# Optimizing a nanobody against the FAD assembly factor SdhE, one step at a time

The target is SdhE from Alphaproteobacteria, a small protein that helps attach the FAD cofactor to succinate dehydrogenase. The chain used here may be only one domain of it.

Target sequence: MNQSLGLTEYYQRFISLHCKLVHNHEFKMDDFRKRLLYKASHRGMKEADRLIGDFALARIGTLSESQLTSFDLLLDESDNDLLKWIMEREEIPGWVDSNLITEIINFNNEQ

The binder is a nanobody, a single antibody domain that reaches its target mainly through three loops, CDR1 to CDR3. Residues are numbered sequentially along each chain as shown.

Starting nanobody: QVQLQESGGGLVQPGGSLRLSCAASGTTISSSSMGWYRQAPGKERELVASIQNGDFTIYAESVEGRFTISRDNVKNTLYLQMNSLKPEDTAMYYCRDIDTNSWGQGTQVTVSS

The predicted pose of the binder on its target:
Amino acid sequence: MNQSLGLTEYYQRFISLHCKLVHNHEFKMDDFRKRLLYKASHRGMKEADRLIGDFALARIGTLSESQLTSFDLLLDESDNDLLKWIMEREEIPGWVDSNLITEIINFNNEQ
Amino acid sequence: QVQLQESGGGLVQPGGSLRLSCAASGTTISSSSMGWYRQAPGKERELVASIQNGDFTIYAESVEGRFTISRDNVKNTLYLQMNSLKPEDTAMYYCRDIDTNSWGQGTQVTVSS
């Protein structure tokens, strides 16, 4: 998933994943949080591991289900795109969850 | 300033147990995300366990079921209970306040016959 998703494809993936979280009574939310933490911390680029991984390590337990769904989709973006949005403050595509990007930026600035 | 002081390391035989302590000042452990890391010779520092505000805990796969992270909010102290120790657990262990990126100086754990 090295290319940004379009608005319609992003929305469809968000709804699909969110429905699984909400309607699957056997689904373990703690396991989902652990998987996202691993995904956030094993990016391949050292700076992405630090910026995104530390945020997850500090906040993954308190993110809402909607935020977890958004985070999962965000983690499918390339390290280069994520770092441009977080470090270089480049314009974020309209379908990317800009509130979540802002939270990551604020966490790292306060660290 | 956040200050973190580890203690409780030492030499122990395989199968033994140790409890590490991390006394904190300049931060409130109950409202911070805290972690234990370790670094073996020749390897990169790695997360062993973390505990977030709200008591959500994460463990490295290699220690799950053997190690337990906990905290005492009255003493403002973070703990790592290490059971069933293996030679592979030999490392310098560090306490970290993740919110402030503050590190302790470390305490050595050596597991050998």

The site is mostly helical. One helix offers target residues Asp30, Arg33, Lys34, Leu37 and Tyr38. Another offers Asp54, Ala56, Leu57, Ala58 and Arg59, then runs into a loop of Ile60, Gly61 and Thr62. Phe107, Glu110 and Gln111 lie near the end of the chain. So the surface mixes greasy patches, charges of both signs and exposed backbone.

In the starting pose, binder Gln52 hydrogen-bonds through its side chain to the backbone of target Ala56, Leu57 and Gly61. Binder Phe56 covers Asp30, Arg33, Ile60 and Gly61, while binder Ile58 rests on Lys34 and Leu37. In CDR3, binder Arg96 pairs with target Asp54 and binder Asp99 with target Arg59.

Structures and outcomes here are all computed, not measured: each reported effect rests on how a structure prediction model rates the interface. Each step below is compared with the baseline, meaning the best design so far.

## Step 1: arginine in place of Phe56, glycine in place of Ile58

For this CDR2 double variant, predicted affinity for the target falls far below the baseline, which stays as it was. Phe56 had covered target Asp30, Arg33, Ile60 and Gly61, and Ile58 had sat on Lys34 and Leu37. The model finds no trustworthy placement for the variant, so its new contacts are unknown. A likely factor is the loss of two nonpolar side chains at once, with a positive charge arriving near Arg33. The two changes can't be separated.

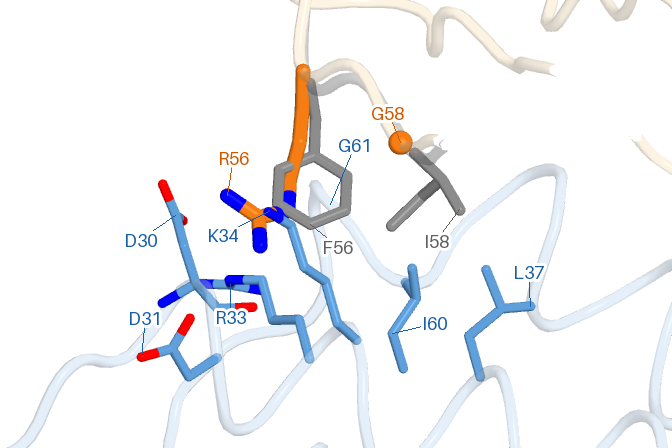
Arginine in place of Phe56 and glycine in place of Ile58, laid onto the earlier design's pose, with the old side chains gray, the new ones orange and target residues including Arg33, Lys34 and Leu37 blue. Dashes in these pictures mark polar contacts in a single prediction; the discussion ignores those that don't recur across predictions.

## Step 2: asparagine in place of Gly54, arginine in place of Thr100

Assuming the binder acquires both changes, its complex with the target is predicted to be more stable, and this design becomes the baseline. Gly54, in CDR2, had no steady contact. Asn54 hydrogen-bonds through its side chain to the backbone of target Gly61 and rests against Thr62. Arg100, in CDR3, only grazes Gln111, much as Thr100 did. The new polar contact at 54 plausibly helps, but the pair was tested together. It also outweighs some losses: Gln52 gives up its bond to Ala56, and Phe56 its contact with Asp30.

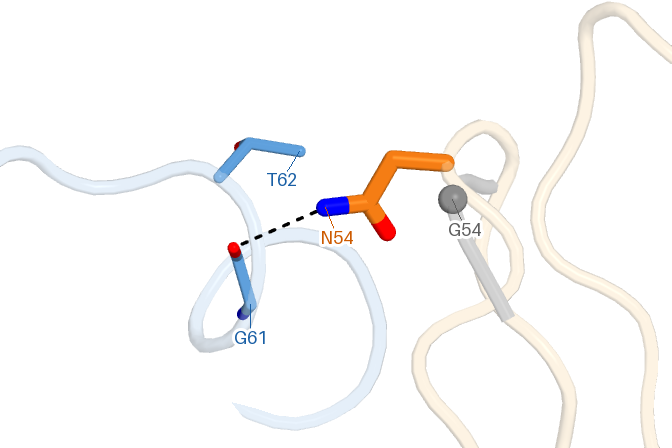
Asparagine in place of Gly54, beside target Gly61 and Thr62.

## Step 3: glycine in place of Asn54, leucine in place of Asp99, lysine in place of Arg100

This triple variant is annotated, by prediction, as strongly affinity-lowering, so the baseline is kept. Gly54 loses the bond to target Gly61 and the contact with Thr62. Leu99 swaps the salt bridge with target Arg59 for nonpolar contact with Ala58, and Lys100 touches nothing steadily. Gln52 also lets go of Ala58 and Arg59. The broad loss of polar contacts fits the drop, though no single change can be blamed.

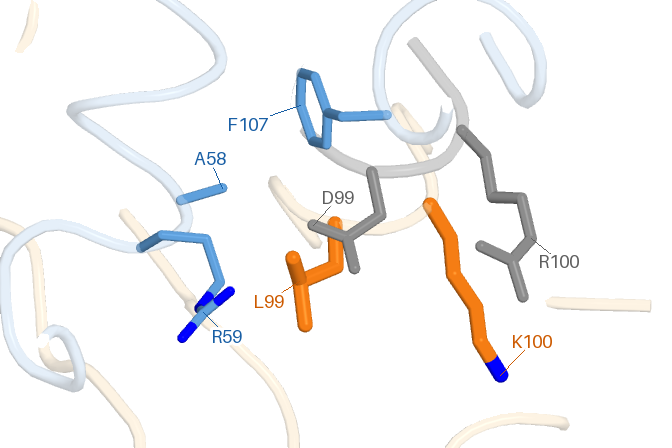
Leucine in place of Asp99 and lysine in place of Arg100, near target Ala58, Arg59 and Phe107.

## Step 4: threonine in place of Ser50, arginine in place of Asn53, arginine in place of Phe56

It is a CDR2 triple variant whose binding is assessed here, and that binding is predicted to be much weaker than the baseline's. The baseline stands. Before the change, Ser50 touched target Leu57, Asn53 just reached Thr62, and Phe56 covered Arg33, Ile60 and Gly61. The variant's own pose is too uncertain to read. Two added positive charges near target Arg33 and Arg59 may be unwelcome, but Thr50 changes too, so the cause stays open.

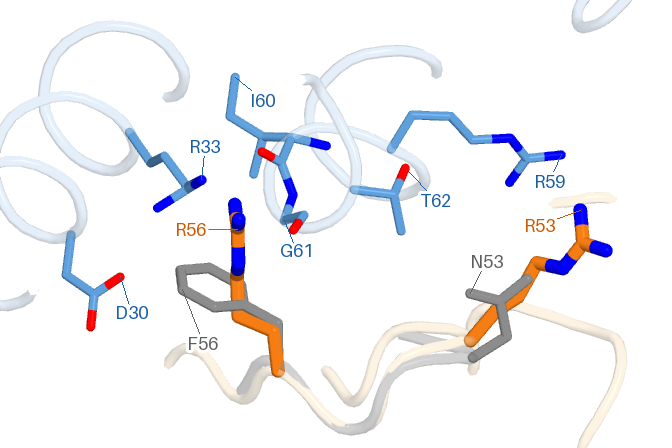
Arginine in place of Phe56 and of Asn53, laid onto the earlier design's pose, with target residues including Asp30, Arg33 and Arg59.

## Step 5: aspartate in place of Ser33, tryptophan in place of Gln52

For this variant, affinity relative to the baseline is predicted to fall sharply, and the baseline is unchanged. Ser33, in CDR1, had hydrogen-bonded to the backbone of target Ala58. Gln52 had bonded to the backbone of Leu57 and Gly61 while lying against Ala58 and Arg59. No reliable pose shows what replaces these contacts. Tryptophan is much bulkier than glutamine and lacks its amide, which may cost the backbone bonds, but Asp33 could share the blame.

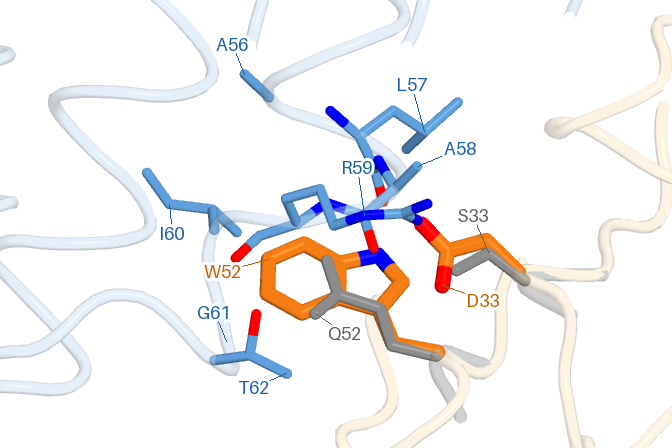
Tryptophan in place of Gln52 and aspartate in place of Ser33, laid onto the earlier design's pose, with target residues including Leu57, Ala58 and Gly61.

## Step 6: glutamate in place of Asn54

Assuming the binder acquires this one change, the complex is predicted to be less stable, so Asn54 remains in the baseline. Asn54 had bonded to the backbone of target Gly61 and touched Thr62; Glu54 makes no steady contact. Gln52 picks up a bond to the backbone of Ile60, and Phe56 regains Asp30, yet neither makes up the difference. With nothing else altered, the likely reason is that the longer, charged side chain does not replace asparagine's contacts.

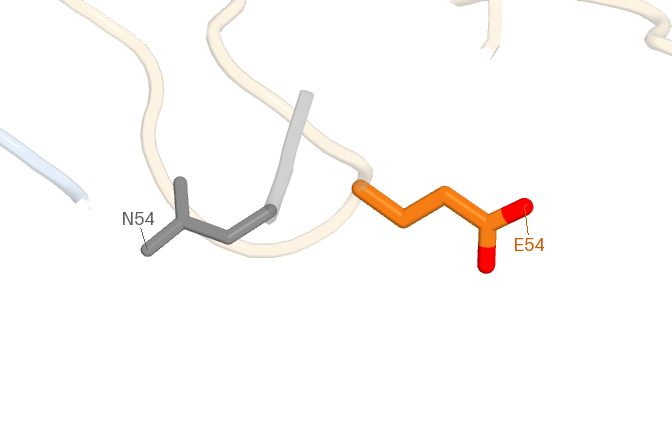
Glutamate in place of Asn54, with the old binder laid onto the new pose and no target residue close enough to be drawn.

## Step 7: tyrosine in place of Phe56

This single change is annotated, by prediction, as affinity-lowering, and the baseline keeps Phe56. On paper the contacts look better: Tyr56 still covers target Arg33, Ile60 and Gly61, and adds a hydrogen bond to Asp30. The contacts therefore don't explain the result. One possibility is that the extra hydroxyl costs more to strip of water than its new bond repays.

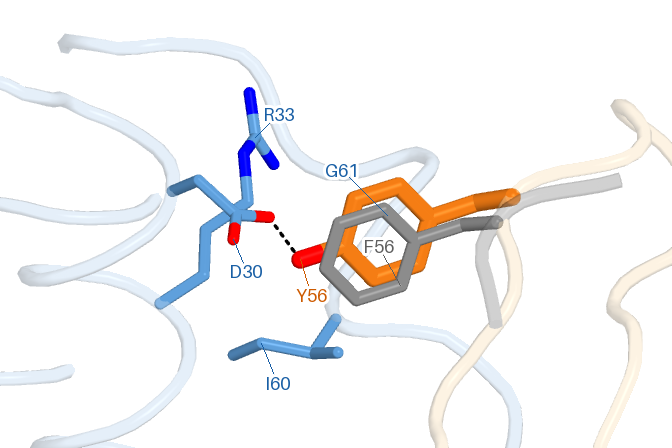
Tyrosine in place of Phe56, near target Asp30, Arg33, Ile60 and Gly61.

## Step 8: methionine in place of Asn54, leucine in place of Ile58, lysine in place of Arg100

It is a triple variant whose binding is assessed here, and that binding is predicted to be much weaker than the baseline's. Nothing is carried forward. Asn54 had held target Gly61 and Thr62, Ile58 had rested on Leu37, and Arg100 had scarcely met Gln111. The new pose is not dependable. Methionine's side chain cannot replace asparagine's amide hydrogen bond, a plausible part of the loss, but the other two changes leave the question open.

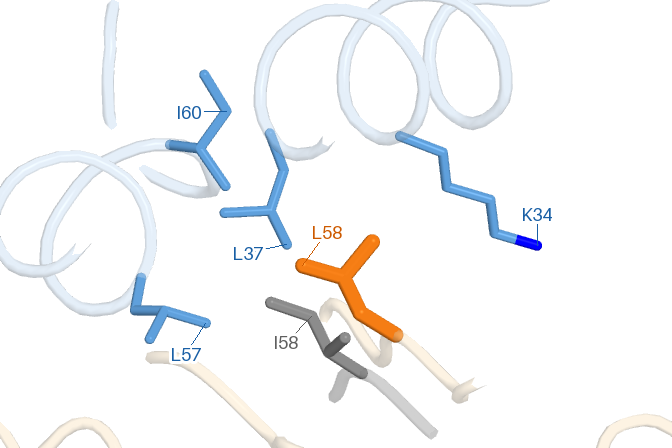
Leucine in place of Ile58, near target Lys34, Leu37, Leu57 and Ile60.

## Step 9: leucine in place of Ile98, histidine in place of Asp99

For this CDR3 pair, predicted affinity relative to the baseline falls by a large margin, and the baseline stays put. Ile98 had touched target Leu57 and bonded through its own backbone to Gln111. Leu98 keeps both and adds Ala58. Asp99 had formed a salt bridge with Arg59; His99 rests on Ala58 instead. The lost charge pair is the visible deficit, but the contacts alone don't account for so large a drop.

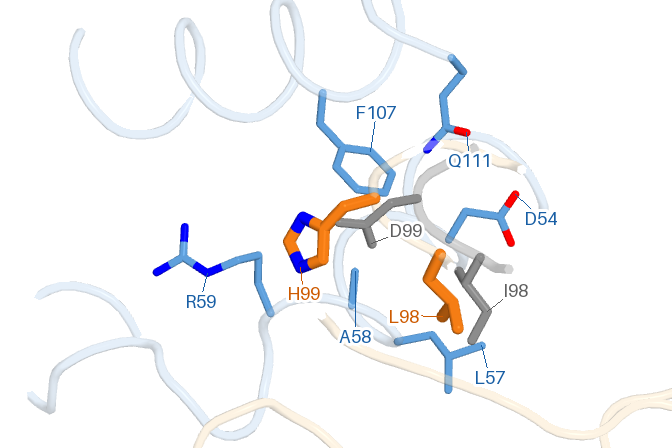
Leucine in place of Ile98 and histidine in place of Asp99, with target residues including Leu57, Ala58, Arg59 and Gln111.

## Step 10: isoleucine in place of Gln52, tyrosine in place of Asn54

Assuming the binder acquires both changes, the complex is predicted to be far less stable, and the baseline is retained. Both original residues had used side-chain amides to hold target backbone: Gln52 at Leu57 and Gly61, Asn54 at Gly61. The variant has no well-defined pose. Isoleucine cannot hydrogen-bond through its side chain, and tyrosine is much larger than asparagine, so lost backbone bonds are a reasonable suspicion for the pair.

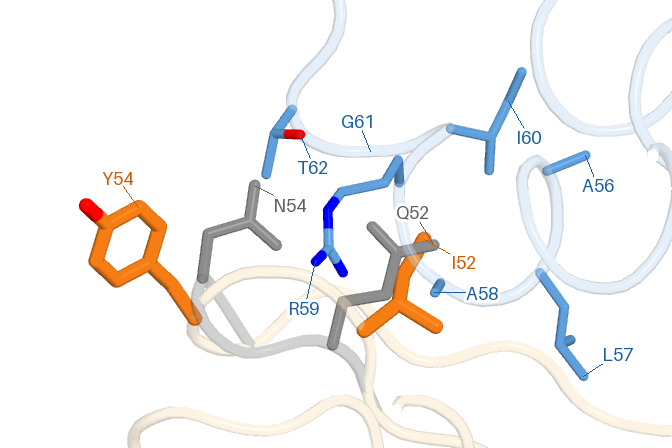
Isoleucine in place of Gln52 and tyrosine in place of Asn54, laid onto the earlier design's pose, with target residues including Leu57, Arg59 and Gly61.

## Step 11: isoleucine in place of Gln52, alanine in place of Ile58, valine in place of Ile98

This triple variant is annotated, by prediction, as strongly affinity-lowering, and the baseline does not move. Gln52 had bonded to the backbone of target Leu57 and Gly61, Ile58 had covered Leu37, and Ile98 had touched Leu57. What the replacements do is unclear, as the model is unsure of the pose. Losing an amide while shortening two nonpolar side chains would plausibly thin the interface, with no way to divide the effect.

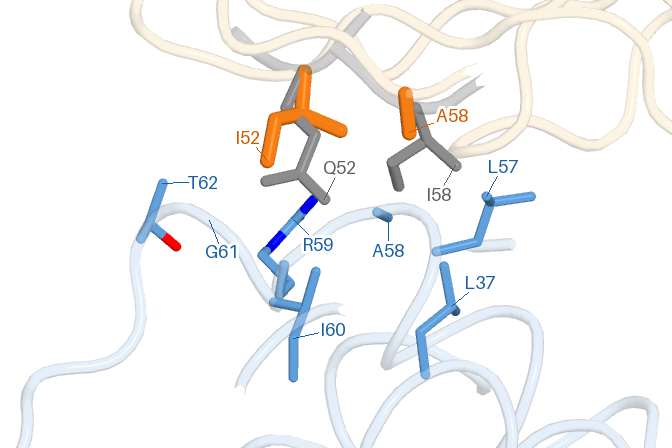
Isoleucine in place of Gln52 and alanine in place of Ile58, laid onto the earlier design's pose, with target residues including Leu37, Leu57 and Gly61.

## Step 12: tyrosine in place of Ile58

It is a single CDR2 variant whose binding is assessed here, and that binding is predicted to be stronger than the baseline's. Tyr58 joins the baseline. Ile58 had rested on target Leu37 alone; Tyr58 covers both Lys34 and Leu37. Elsewhere, Gln52 recovers its bond to the backbone of Ala56 and touches Leu57, and binder Glu44 pairs with target Lys46. The larger aromatic side chain probably suits this mixed patch by covering the leucine and the lysine together.

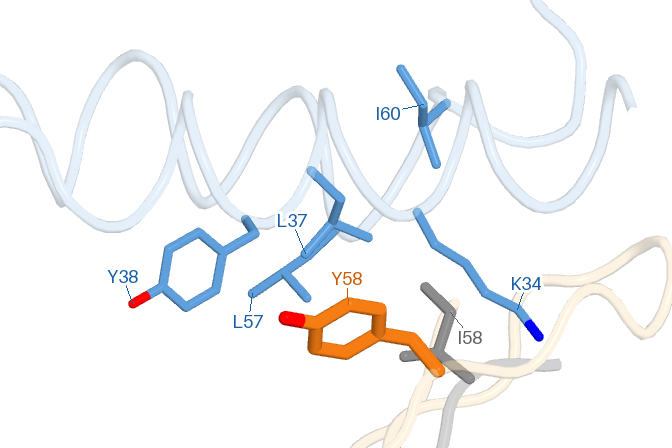
Tyrosine in place of Ile58, with target residues including Lys34, Leu37 and Tyr38.

## Step 13: alanine in place of Ser33, isoleucine in place of Thr57, valine in place of Tyr58

For this triple variant, predicted affinity stays about level with the baseline, which is kept. Ala33 still touches target Ala58 but loses the serine's bond to its backbone. Ile57 barely meets Lys34, as Thr57 did. Val58 holds Leu37 but gives up Lys34. Phe56 regains Asp30, while framework Leu47 leaves Leu57. Gains and losses may cancel, but the contacts can't show which change does what.

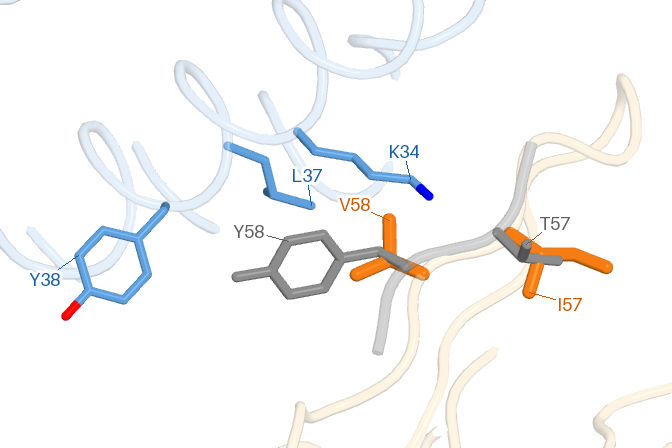
Valine in place of Tyr58 and isoleucine in place of Thr57, near target Lys34, Leu37 and Tyr38.

## Step 14: asparagine in place of Ser32, alanine in place of Ser33, asparagine in place of Asp99

Assuming the binder acquires all three changes, the complex is predicted to be more stable, and this design becomes the baseline. The contacts would not suggest it. Asn32 touches nothing steadily, as Ser32 did. Ala33 keeps target Ala58 but drops the hydrogen bond. Asn99 trades the salt bridge with Arg59 for light contact with Ala58, Phe107, Glu110 and Gln111. Perhaps a neutral side chain is easier to accommodate near Glu110, but the three changes arrive together and none earns separate credit.

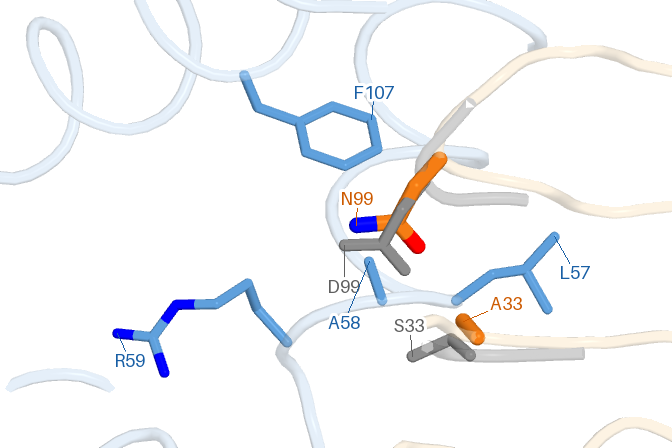
Asparagine in place of Asp99 and alanine in place of Ser33, near target Leu57, Ala58, Arg59 and Phe107.

## Step 15: aspartate in place of Asn99, glycine in place of Arg100

This CDR3 pair is annotated, by prediction, as strongly affinity-lowering, so the baseline keeps Asn99 and Arg100. Both had made only light contact, Asn99 with target Ala58, Phe107, Glu110 and Gln111, and Arg100 with Glu110. The variant's pose can't be trusted. Near Glu110, adding a negative charge while removing a positive one is plausibly unfavorable, though either change could dominate.

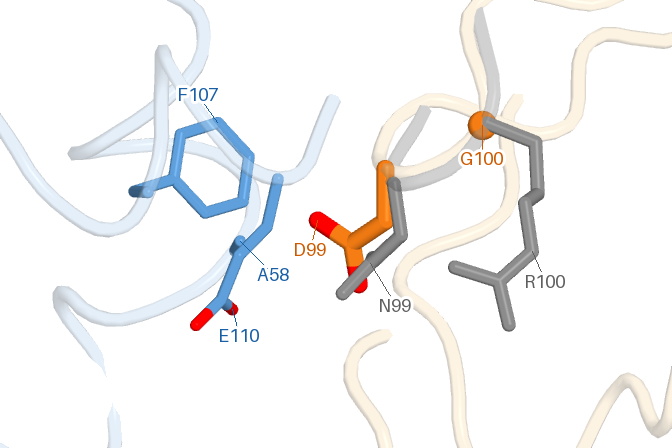
Aspartate in place of Asn99 and glycine in place of Arg100, laid onto the earlier design's pose, near target Ala58, Phe107 and Glu110.

## Step 16: leucine in place of Ser50, lysine in place of Arg96

It is a CDR2 and CDR3 double variant whose binding is assessed here, and that binding is predicted to be weaker than the baseline's. Neither change is kept. Lys96 preserves the salt bridge with target Asp54, and Leu50 gains firmer contact with Leu57. In exchange, Gln52 loses Leu57 and Ile98 loses Asp54. The bulkier Leu50 may disturb its neighbors, but the lysine could contribute as well.

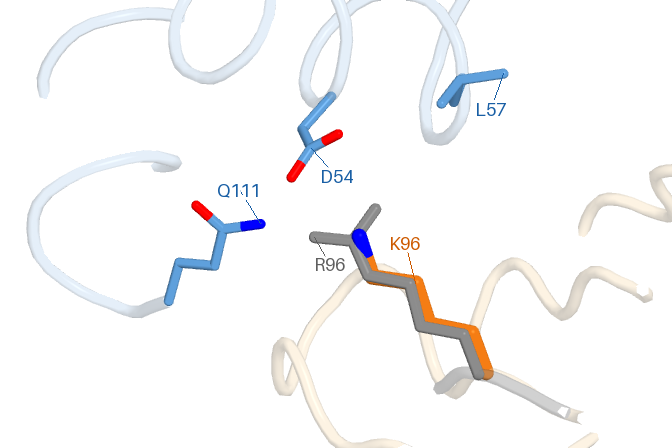
Lysine in place of Arg96, near target Asp54, Leu57 and Gln111.

## Step 17: leucine in place of Phe56, asparagine in place of Thr57, tyrosine in place of Ile98

For this triple variant, affinity relative to the baseline is predicted to fall a long way, and the baseline is unchanged. Phe56 had covered target Arg33, Lys34, Ile60 and Gly61; Thr57 had brushed Lys34; Ile98 had touched Asp54 and Leu57 while its backbone bonded to Gln111. The replacement contacts are unresolved. Leucine lacks phenylalanine's aromatic ring and tyrosine is larger than isoleucine, so a poorer fit at either place is possible.

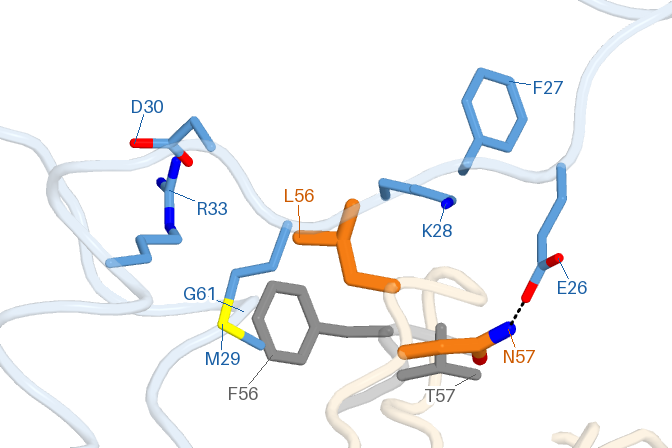
Leucine in place of Phe56 and asparagine in place of Thr57, with target residues including Asp30, Arg33 and Gly61.

## The best design

The best design is the one from step 14. It carries Asn32, Ala33, Asn54, Tyr58, Asn99 and Arg100, and its predicted binding is far better than the starting nanobody's.

Final nanobody: QVQLQESGGGLVQPGGSLRLSCAASGTTISSNAMGWYRQAPGKERELVASIQNNDFTYYAESVEGRFTISRDNVKNTLYLQMNSLKPEDTAMYYCRDINRNSWGQGTQVTVSS

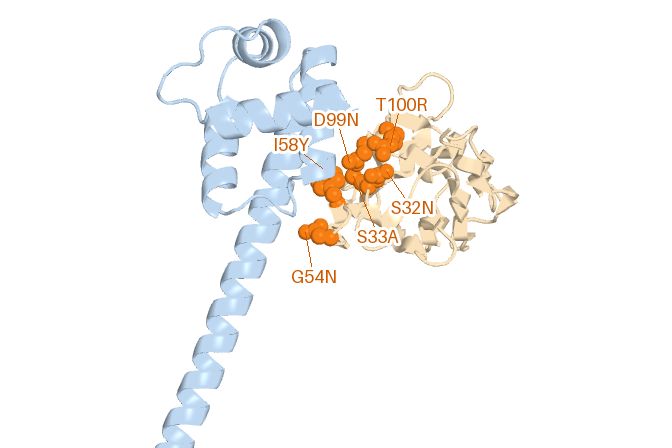
The whole final complex, with the target pale blue, the binder pale orange and the side chains that differ from the start shown as orange spheres.

## What this target wants from a binder

The predictions favor a CDR2 that combines backbone hydrogen bonds with aromatic cover. Gln52 looks central, reaching the backbone of target Ala56, Leu57 and Gly61. Tryptophan and isoleucine there both come with large predicted losses, though always alongside other changes. At 54, asparagine suits Gly61 and Thr62. Glutamate alone is worse, and glycine, methionine and tyrosine appear only in combinations that fall.

At 56, keep phenylalanine over Arg33, Lys34, Ile60 and Gly61. Tyrosine alone is worse despite an extra hydrogen bond, and arginine and leucine sit in failing combinations. At 58, tyrosine over Lys34 and Leu37 beats isoleucine in a direct test. Valine holds level in one mixed set, so tyrosine may not be the only answer, while glycine, alanine and leucine appear only in sets that drop.

In CDR3, a positive charge at 96 pairs with target Asp54. Lysine keeps that pair, but its own effect is untested. Ile98 is the safest choice against Leu57, since leucine, valine and tyrosine all arrive in losing sets. Asn101 rests on Gln111 in the final pose and was never varied. At 99, the salt bridge to Arg59 looks dispensable, because asparagine belongs to an improved design without it. That is no license for any residue, as leucine and histidine sit in failing sets. Arg100 makes little contact, and its value is unresolved.

Near target Ala58, alanine at 33 is tolerated in two sets, while aspartate appears in one that fails. The broader caution is that contact counting misleads here: step 7 gains a bond and gets worse, while step 14 loses two and improves. Single changes at 33, 99 and 100 would be the most informative next tests.